Researcher: The target is a DNA-binding protein from Bacteroidota, possibly just one domain of it: MDMQGRTLVLIPGEELAALKGTLEKVLVEIKNLQSAKQSASGKGNFITAKEFMAAVRIGRTKFDQLVAGNKIQTIKKLRKIYVPVTEVNRYFSDPNIL

The starting nanobody, numbered sequentially along its chain, is: QVQLQESGGGLVQAGGSLRLSCAASGTSVSDHPMGWYRQAPGKERELVAGITAIDLLVYADSVKSRFTISRDNAKNTVYLQMNSLKPEDTAVYYCAAIEYGETHWTYWGQGTQVTVSS

The two are predicted to dock like this:
């Protein structure tokens, strides 16, 4: 315990444990709110082409082949290529995608 | 050689829970898209849950909110937590992985039987 510039406060062990439990619950709740805020920003519907390649562990050549062959759907917005998250589901579940 | 070994299957009453494990050897589970499939007698093998190499999760509609896929890189193991089990969940469950650069499920385990009685 660092005593420099601090006041020592005695509190019952039960109150300290309750406070610790409450703080842990608040931290979890803050983390959940941050995750919900990111989902509300619209990131949950699309990923970048780079993220898709990382997710399914393929290189650019294979990705371009899948797009050119209409095996995965993409959306080009401005200067970036995006993949709907539903295509990840289809990639995993459709044995005929290639 | 990459090998996948499933465990944790068995007989359970409806409403019960089981956790399946898929231990990998010859590779790291963090390097692969991983998935759980199941096949009931006379039916086609179907995807149950998947986890991408960047931890995006995929679930079949029939198991959403009841099943959870997760990965433990330290134990080199992928899990399927199955809650609120129903008789229609009765099947052989397979763990699978996709080799880097491939677009098909390259590695499969031998399967573990899950039987849900009413």
């Amino acid at each position: 315990m660092d005593m420099q510039g601090r006041t020592l406060v005695l509190i019952p062990g039960e109150e300290l444990a309750a406070l610790k439990g409450t703080l842990e619950k608040v931290l979890v709740e803050i983390k959940n709110l941050q995750s919900a805020k990111q989902s509300a920003s619209g990131k949950g519907n699309f990923i970048t082409a780079k993220e898709f390649m990382a997710a399914v562990r393929i290189g650019r050549t294979k990705f371009d082949q899948l797009v050119a062959g209409n095996k995965i759907q993409t959306i080009k917005k401005l200067r970036k290529i995006y993949v709907p998250v539903t295509e990840v589901n289809r990639y995993f579940s459709d044995p005929n995608i290639l | 050689q990459v090998q996948l070994q499933e465990s944790g299957g068995g007989l359970v009453q409806a409403g019960g829970s089981l956790r399946l494990s898929c231990a990998a050897s010859g590779t790291s589970v963090s390097d692969h898209p991983m998935g759980w499939y199941r096949q009931a007698p006379g039916k086609e093998r179907e995807l149950v849950a998947g986890i991408t190499a960047i931890d995006l999760l995929v679930y079949a509609d029939s198991v959403k909110s009841r099943f959870t896929i997760s990965r433990d890189n330290a134990k080199n193991t992928v899990y399927l937590q199955m809650n609120s089990l129903k008789p229609e969940d009765t099947a052989v469950y397979y763990c699978a992985a996709i080799e880097y650069g491939e677009t098909h499920w390259t590695y499969w385990g031998q399967g573990t039987q899950v039987t849900v009685s009413s």

Modeller: All structures and outcomes here are computed predictions about the binding interface, not measurements.

Researcher: The binder's G50, in CDR2, grazes target F92. Does predicted binding rise after G50->R?

Modeller: No, it falls sharply, with no reliable pose. Arginine is probably too long and charged to fit beside that aromatic ring.

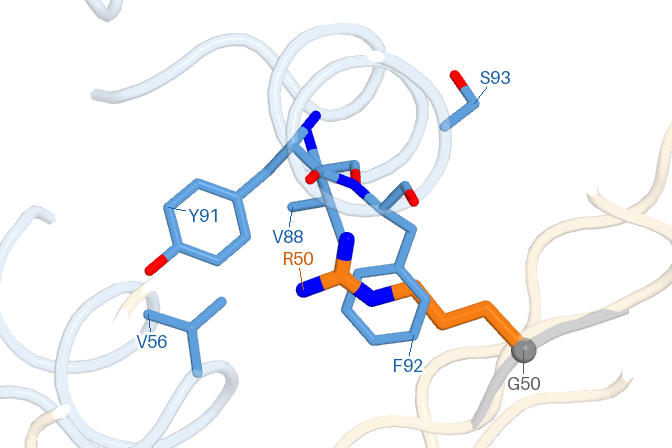
G50->R overlaid on the template's pose near target Y91 and F92, with the old side chain gray, the new one orange and the target blue. Dashes in these pictures mark polar contacts in a single prediction; the discussion ignores those that don't recur across predictions.

Researcher: In CDR3, I98 brushes target Y91 and Y100 rests on target R57. Would I98->Y + Y100->W be an upgrade?

Modeller: No, a predicted downgrade, and the pose is uncertain. Added bulk may crowd the loop, but neither mutation can be singled out.

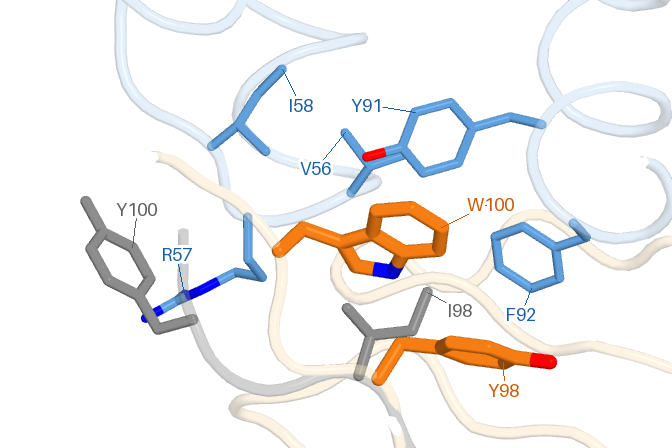
I98->Y + Y100->W overlaid near target R57, Y91 and F92.

Researcher: I54 in CDR2 lies against the target's helical E51, A54 and A55. Should we expect improvement from I54->L?

Modeller: No, expect a steep decline, with no dependable placement. Leucine is the same size, so isoleucine's branch near the backbone may be what suits this surface.

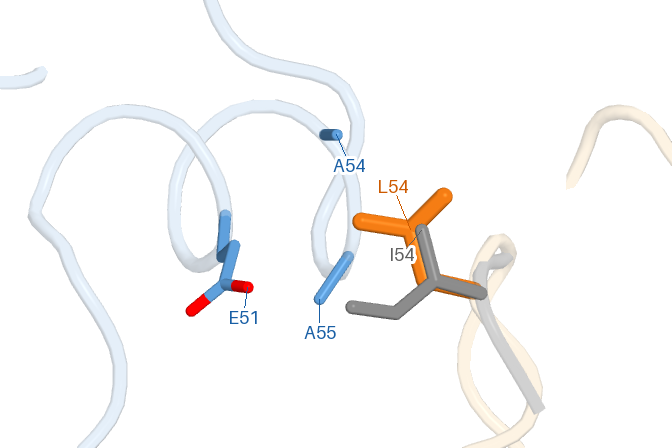
I54->L overlaid near target E51, A54 and A55.

Researcher: CDR2's T52 touches target A55 and F92, while Y100 meets target R57. How does T52->P + Y100->K fare?

Modeller: Predicted binding is badly impaired and the pose unresolved. Proline could distort CDR2, or lysine could repel the target's arginine.

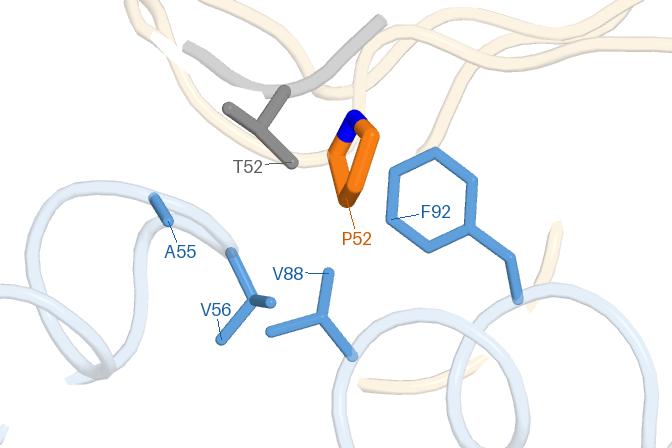
T52->P overlaid near target A55 and F92.

Researcher: The binder's A53 contacts target A55 and R57, with a backbone-to-backbone hydrogen bond to the former. Should A53->T go into affinity maturation?

Modeller: No, it is predicted to undermine binding, and its placement is unclear. A branched side chain may hinder the backbones' close approach.

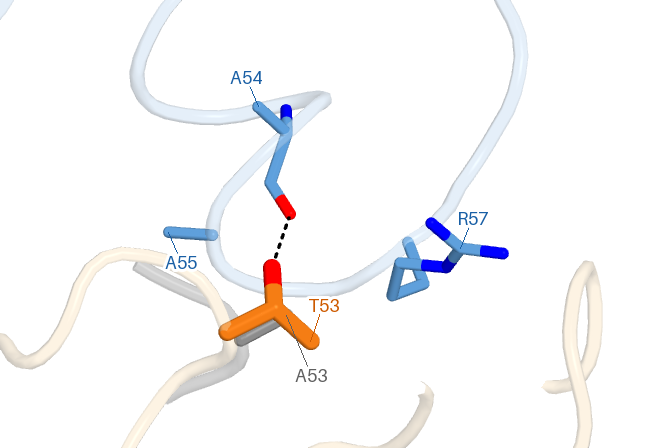
A53->T beside target A54, A55 and R57.

Researcher: P33 in CDR1 nestles against target V56, R57 and F92. Does P33->N bind more tightly than the template?

Modeller: No, predicted binding is much weaker, without a trustworthy pose. Asparagine gives up proline's rigidity and presumably brings a polar group to a largely greasy patch.

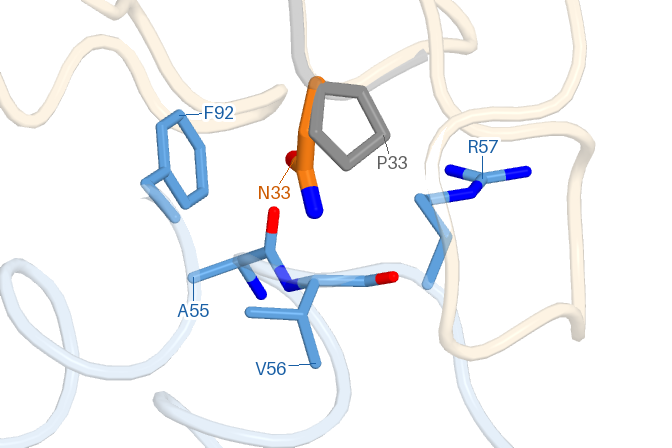
P33->N overlaid near target V56, R57 and F92.

Researcher: Back at A53, next to target A55 and R57, does binding rise after A53->F?

Modeller: No, it falls heavily in the prediction, and no pose is convincing. Phenylalanine fares worse than threonine, suggesting there is little spare room.

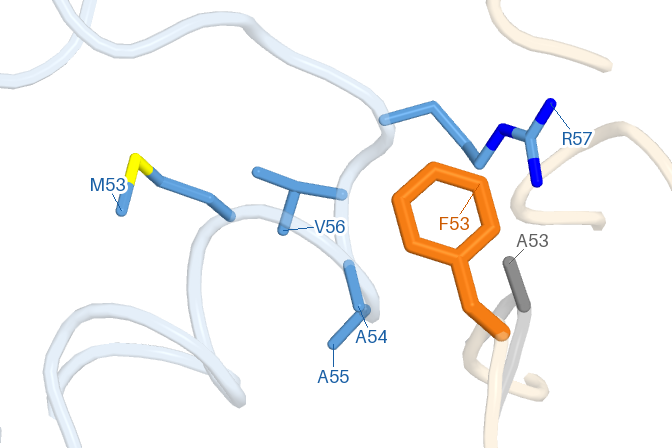
A53->F overlaid near target A55, V56 and R57.

Researcher: The binder's L56, in CDR2, leans on I47 in a target strand. Would L56->Y be an upgrade?

Modeller: No, a modelled downgrade, with the docking in doubt. A flat ring may fit that isoleucine less well than leucine does.

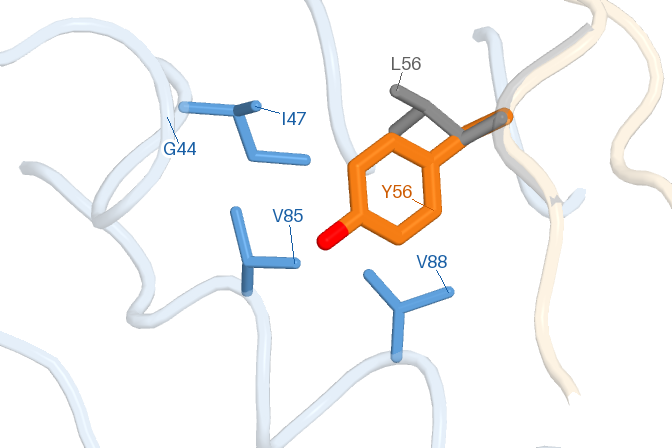
L56->Y overlaid near target I47, V85 and V88.

Researcher: At the same contact with target I47, should we expect L56->S to improve the binder?

Modeller: No, expect a large decline, with no credible pose. Small, polar serine probably loses the hydrophobic contact.

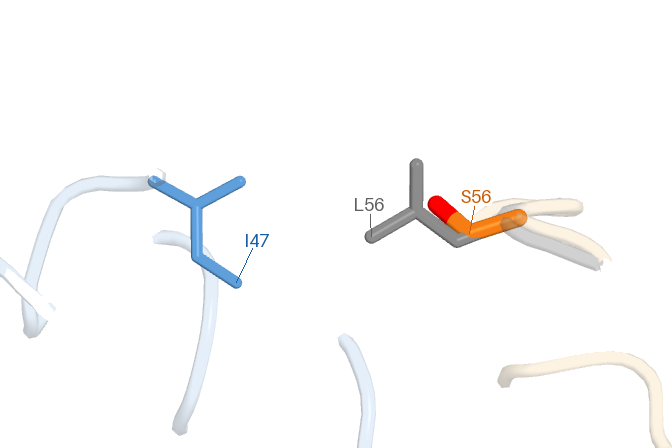
L56->S overlaid near target I47.

Researcher: CDR1's D31 has a backbone hydrogen bond with target R57, which Y100 also touches. What is the outcome of D31->Q + Y100->W?

Modeller: Predicted binding improves, and this mutant becomes the template. Q31 keeps the hydrogen bond and W100 rests on target R57. The binder's I98 and W105 gain contact with target L98, and its V58 with target V88. Meanwhile T103 leaves target Y91 and L98, and W105 loses its hydrogen bond to the backbone of target F92.

Tryptophan's broad ring may stack better on arginine, but the credit can't be divided. The result also casts suspicion on I98->Y in the earlier pair.

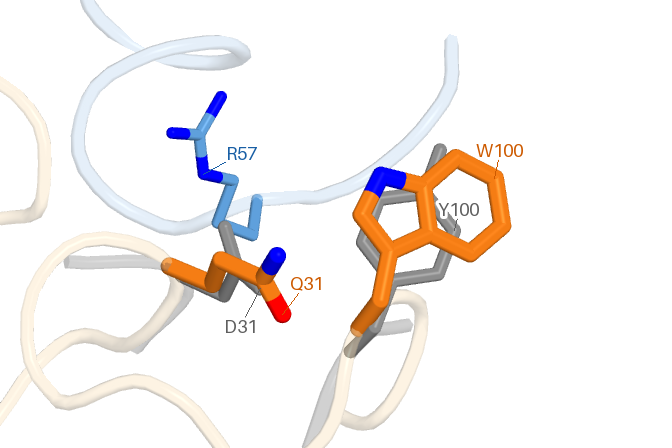
D31->Q + Y100->W beside target R57.

Researcher: P33 still touches target V56, R57 and F92. Should P33->V go into maturation?

Modeller: No, it is predicted to undermine binding severely, leaving the pose unsettled. Valine is nonpolar and similar in size, so proline's ring itself seems to matter.

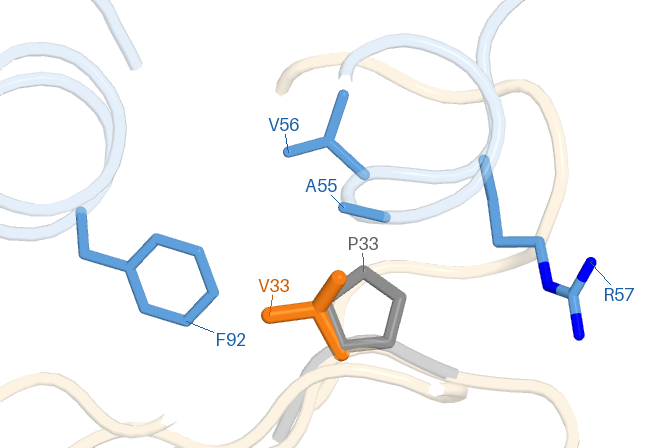
P33->V overlaid near target V56, R57 and F92.

Researcher: With P33 on that patch and CDR3's H104 skimming target L98, does P33->L + H104->W bind more tightly?

Modeller: No, modelled binding is far weaker, with no reliable placement. Losing proline could be enough, given its other replacements, so W104 can't be judged.

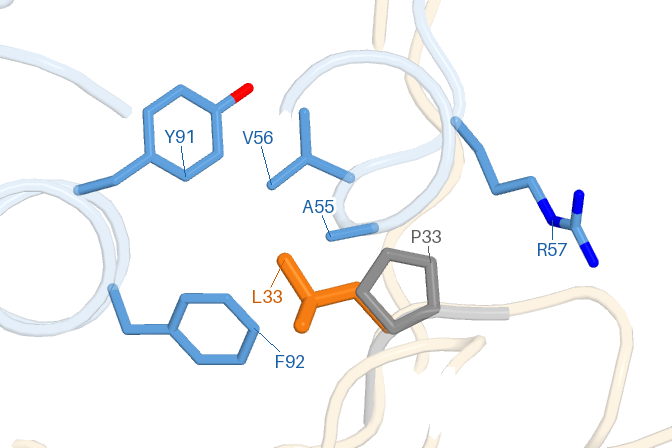
P33->L overlaid near target V56, R57 and F92.

Researcher: T52 sits against target A55 and F92. Does binding rise after T52->L?

Modeller: No, the prediction drops steeply and the pose is doubtful. Leucine is longer and lacks the hydroxyl, and either difference could spoil a snug fit.

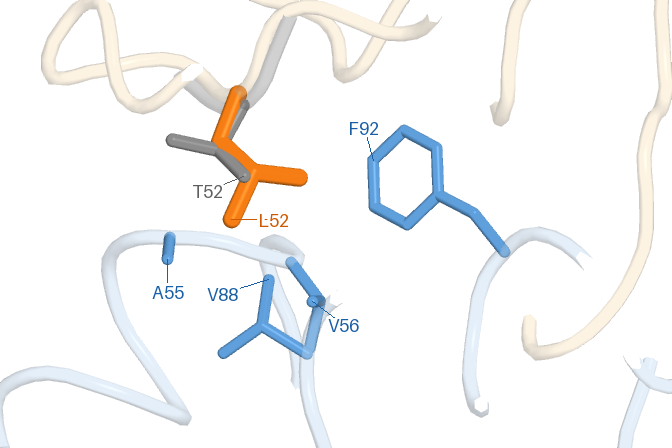
T52->L overlaid near target A55 and F92.

Researcher: G50 makes only glancing contact with target F92. Would G50->A be an upgrade?

Modeller: Yes, a large predicted upgrade, and it joins the template. A50 now presses on target F92, although the binder's Y37 loses its hydrogen bond to that residue's backbone and V58 leaves target V88. A methyl group probably fills a gap too small for arginine.

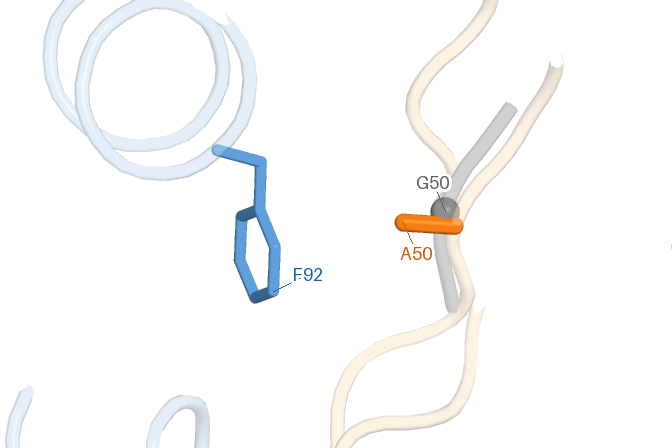
G50->A beside target F92.

Researcher: With A50 against target F92, should we expect improvement from A50->P?

Modeller: No, expect a major decline and an uncertain pose. Proline lacks a backbone NH and may disrupt the strand leading into CDR2.

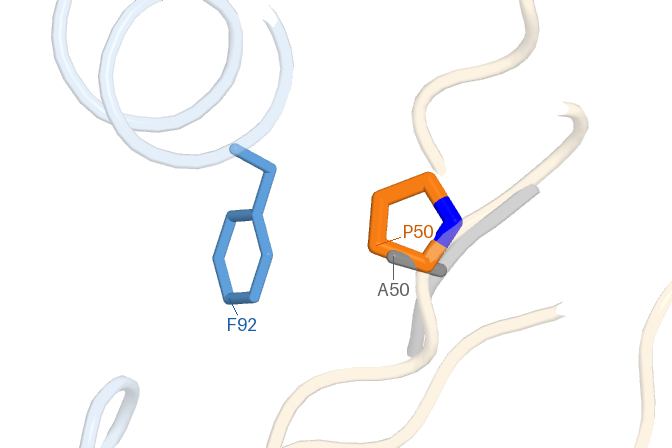
A50->P overlaid near target F92.

Researcher: T52 meets target A55 and F92, and I54 covers target E51, A54 and A55. How does T52->V + I54->L fare?

Modeller: Binding is predicted to be greatly impaired, with no clear pose. I54->L was already costly alone, so this says little about valine.

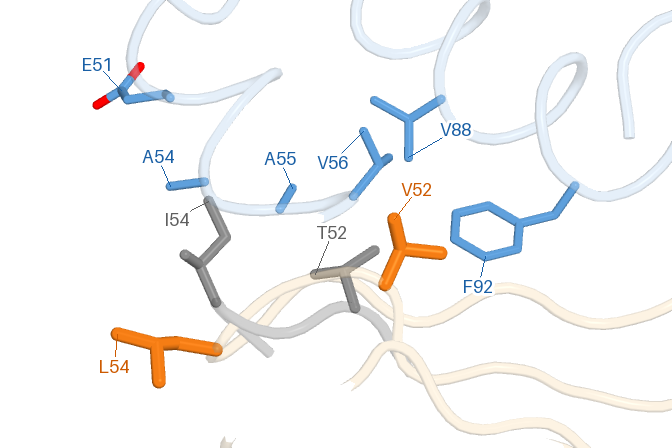
T52->V + I54->L overlaid near target E51, A54, A55 and F92.

Researcher: L56 now only brushes target I47 and V88. Should L56->V go into maturation?

Modeller: No, it undermines predicted binding badly, and the placement is unreliable. Such light contacts don't explain the loss; leucine may also help shape CDR2.

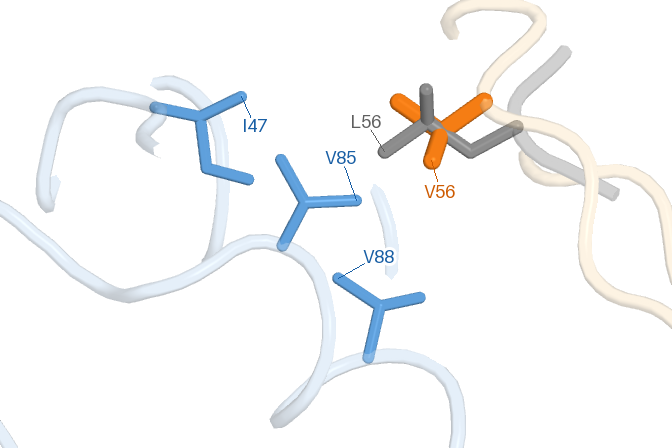
L56->V beside target I47, V85 and V88.

Researcher: CDR3's G101 hydrogen-bonds to target R57, backbone to backbone. Does G101->R bind more tightly?

Modeller: No, predicted binding is much weaker. That bond survives and Y37 regains its bond to target F92, so the contacts don't account for it. Charge repulsion from target R57 or backbone strain might.

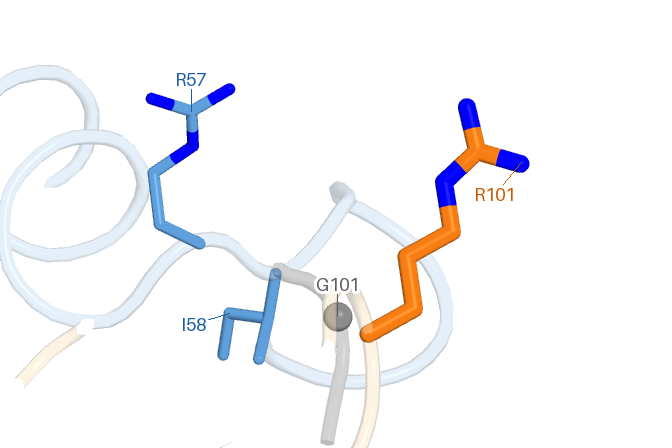
G101->R beside target R57 and I58.

Researcher: At that same backbone pairing with target R57, does binding rise after G101->V?

Modeller: No, it is predicted to fall sharply. The pose shifts, and V101 loses the bond and scarcely reaches target R57. The binder's V58 and W105 leave target F92, and I98 moves from target L98 to F92. Y37's restored bond and W100's new contact with target Y91 don't compensate. Since valine is uncharged, both replacements may suffer from losing glycine's backbone freedom.

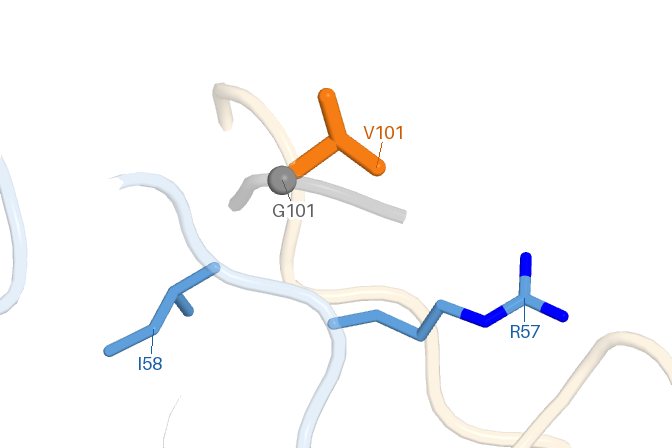
G101->V beside target R57 and I58.

Researcher: Which design comes out best?

Modeller: The one carrying D31->Q + G50->A + Y100->W. It is predicted to bind far better than the start, with moderate confidence in its interface: QVQLQESGGGLVQAGGSLRLSCAASGTSVSQHPMGWYRQAPGKERELVAAITAIDLLVYADSVKSRFTISRDNAKNTVYLQMNSLKPEDTAVYYCAAIEWGETHWTYWGQGTQVTVSS

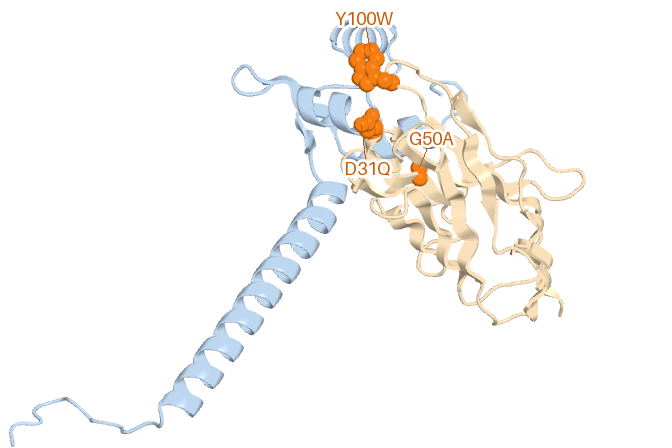
The final complex, with the target pale blue, the binder pale orange and the changed side chains as orange spheres.

Researcher: What does this target want from a binder?

Modeller: The predictions favor a close, mostly nonpolar fit around target F92, supplied by the binder's P33, L47, A50, T52, V58 and W105. Position 50 does best with alanine, 33 with proline and 52 with threonine.

Along target A55 to R57, they favor backbone pairing through a small A53 and a glycine at 101, with Q31 and an aromatic W100, which helped as a pair, also meeting target R57. Keep I54 against the target helix and leucine at 56.

Avoid bulk at 50, 52 and 53, proline at 50, and arginine or valine at 101. Even swaps as mild as I54->L can carry a large predicted cost.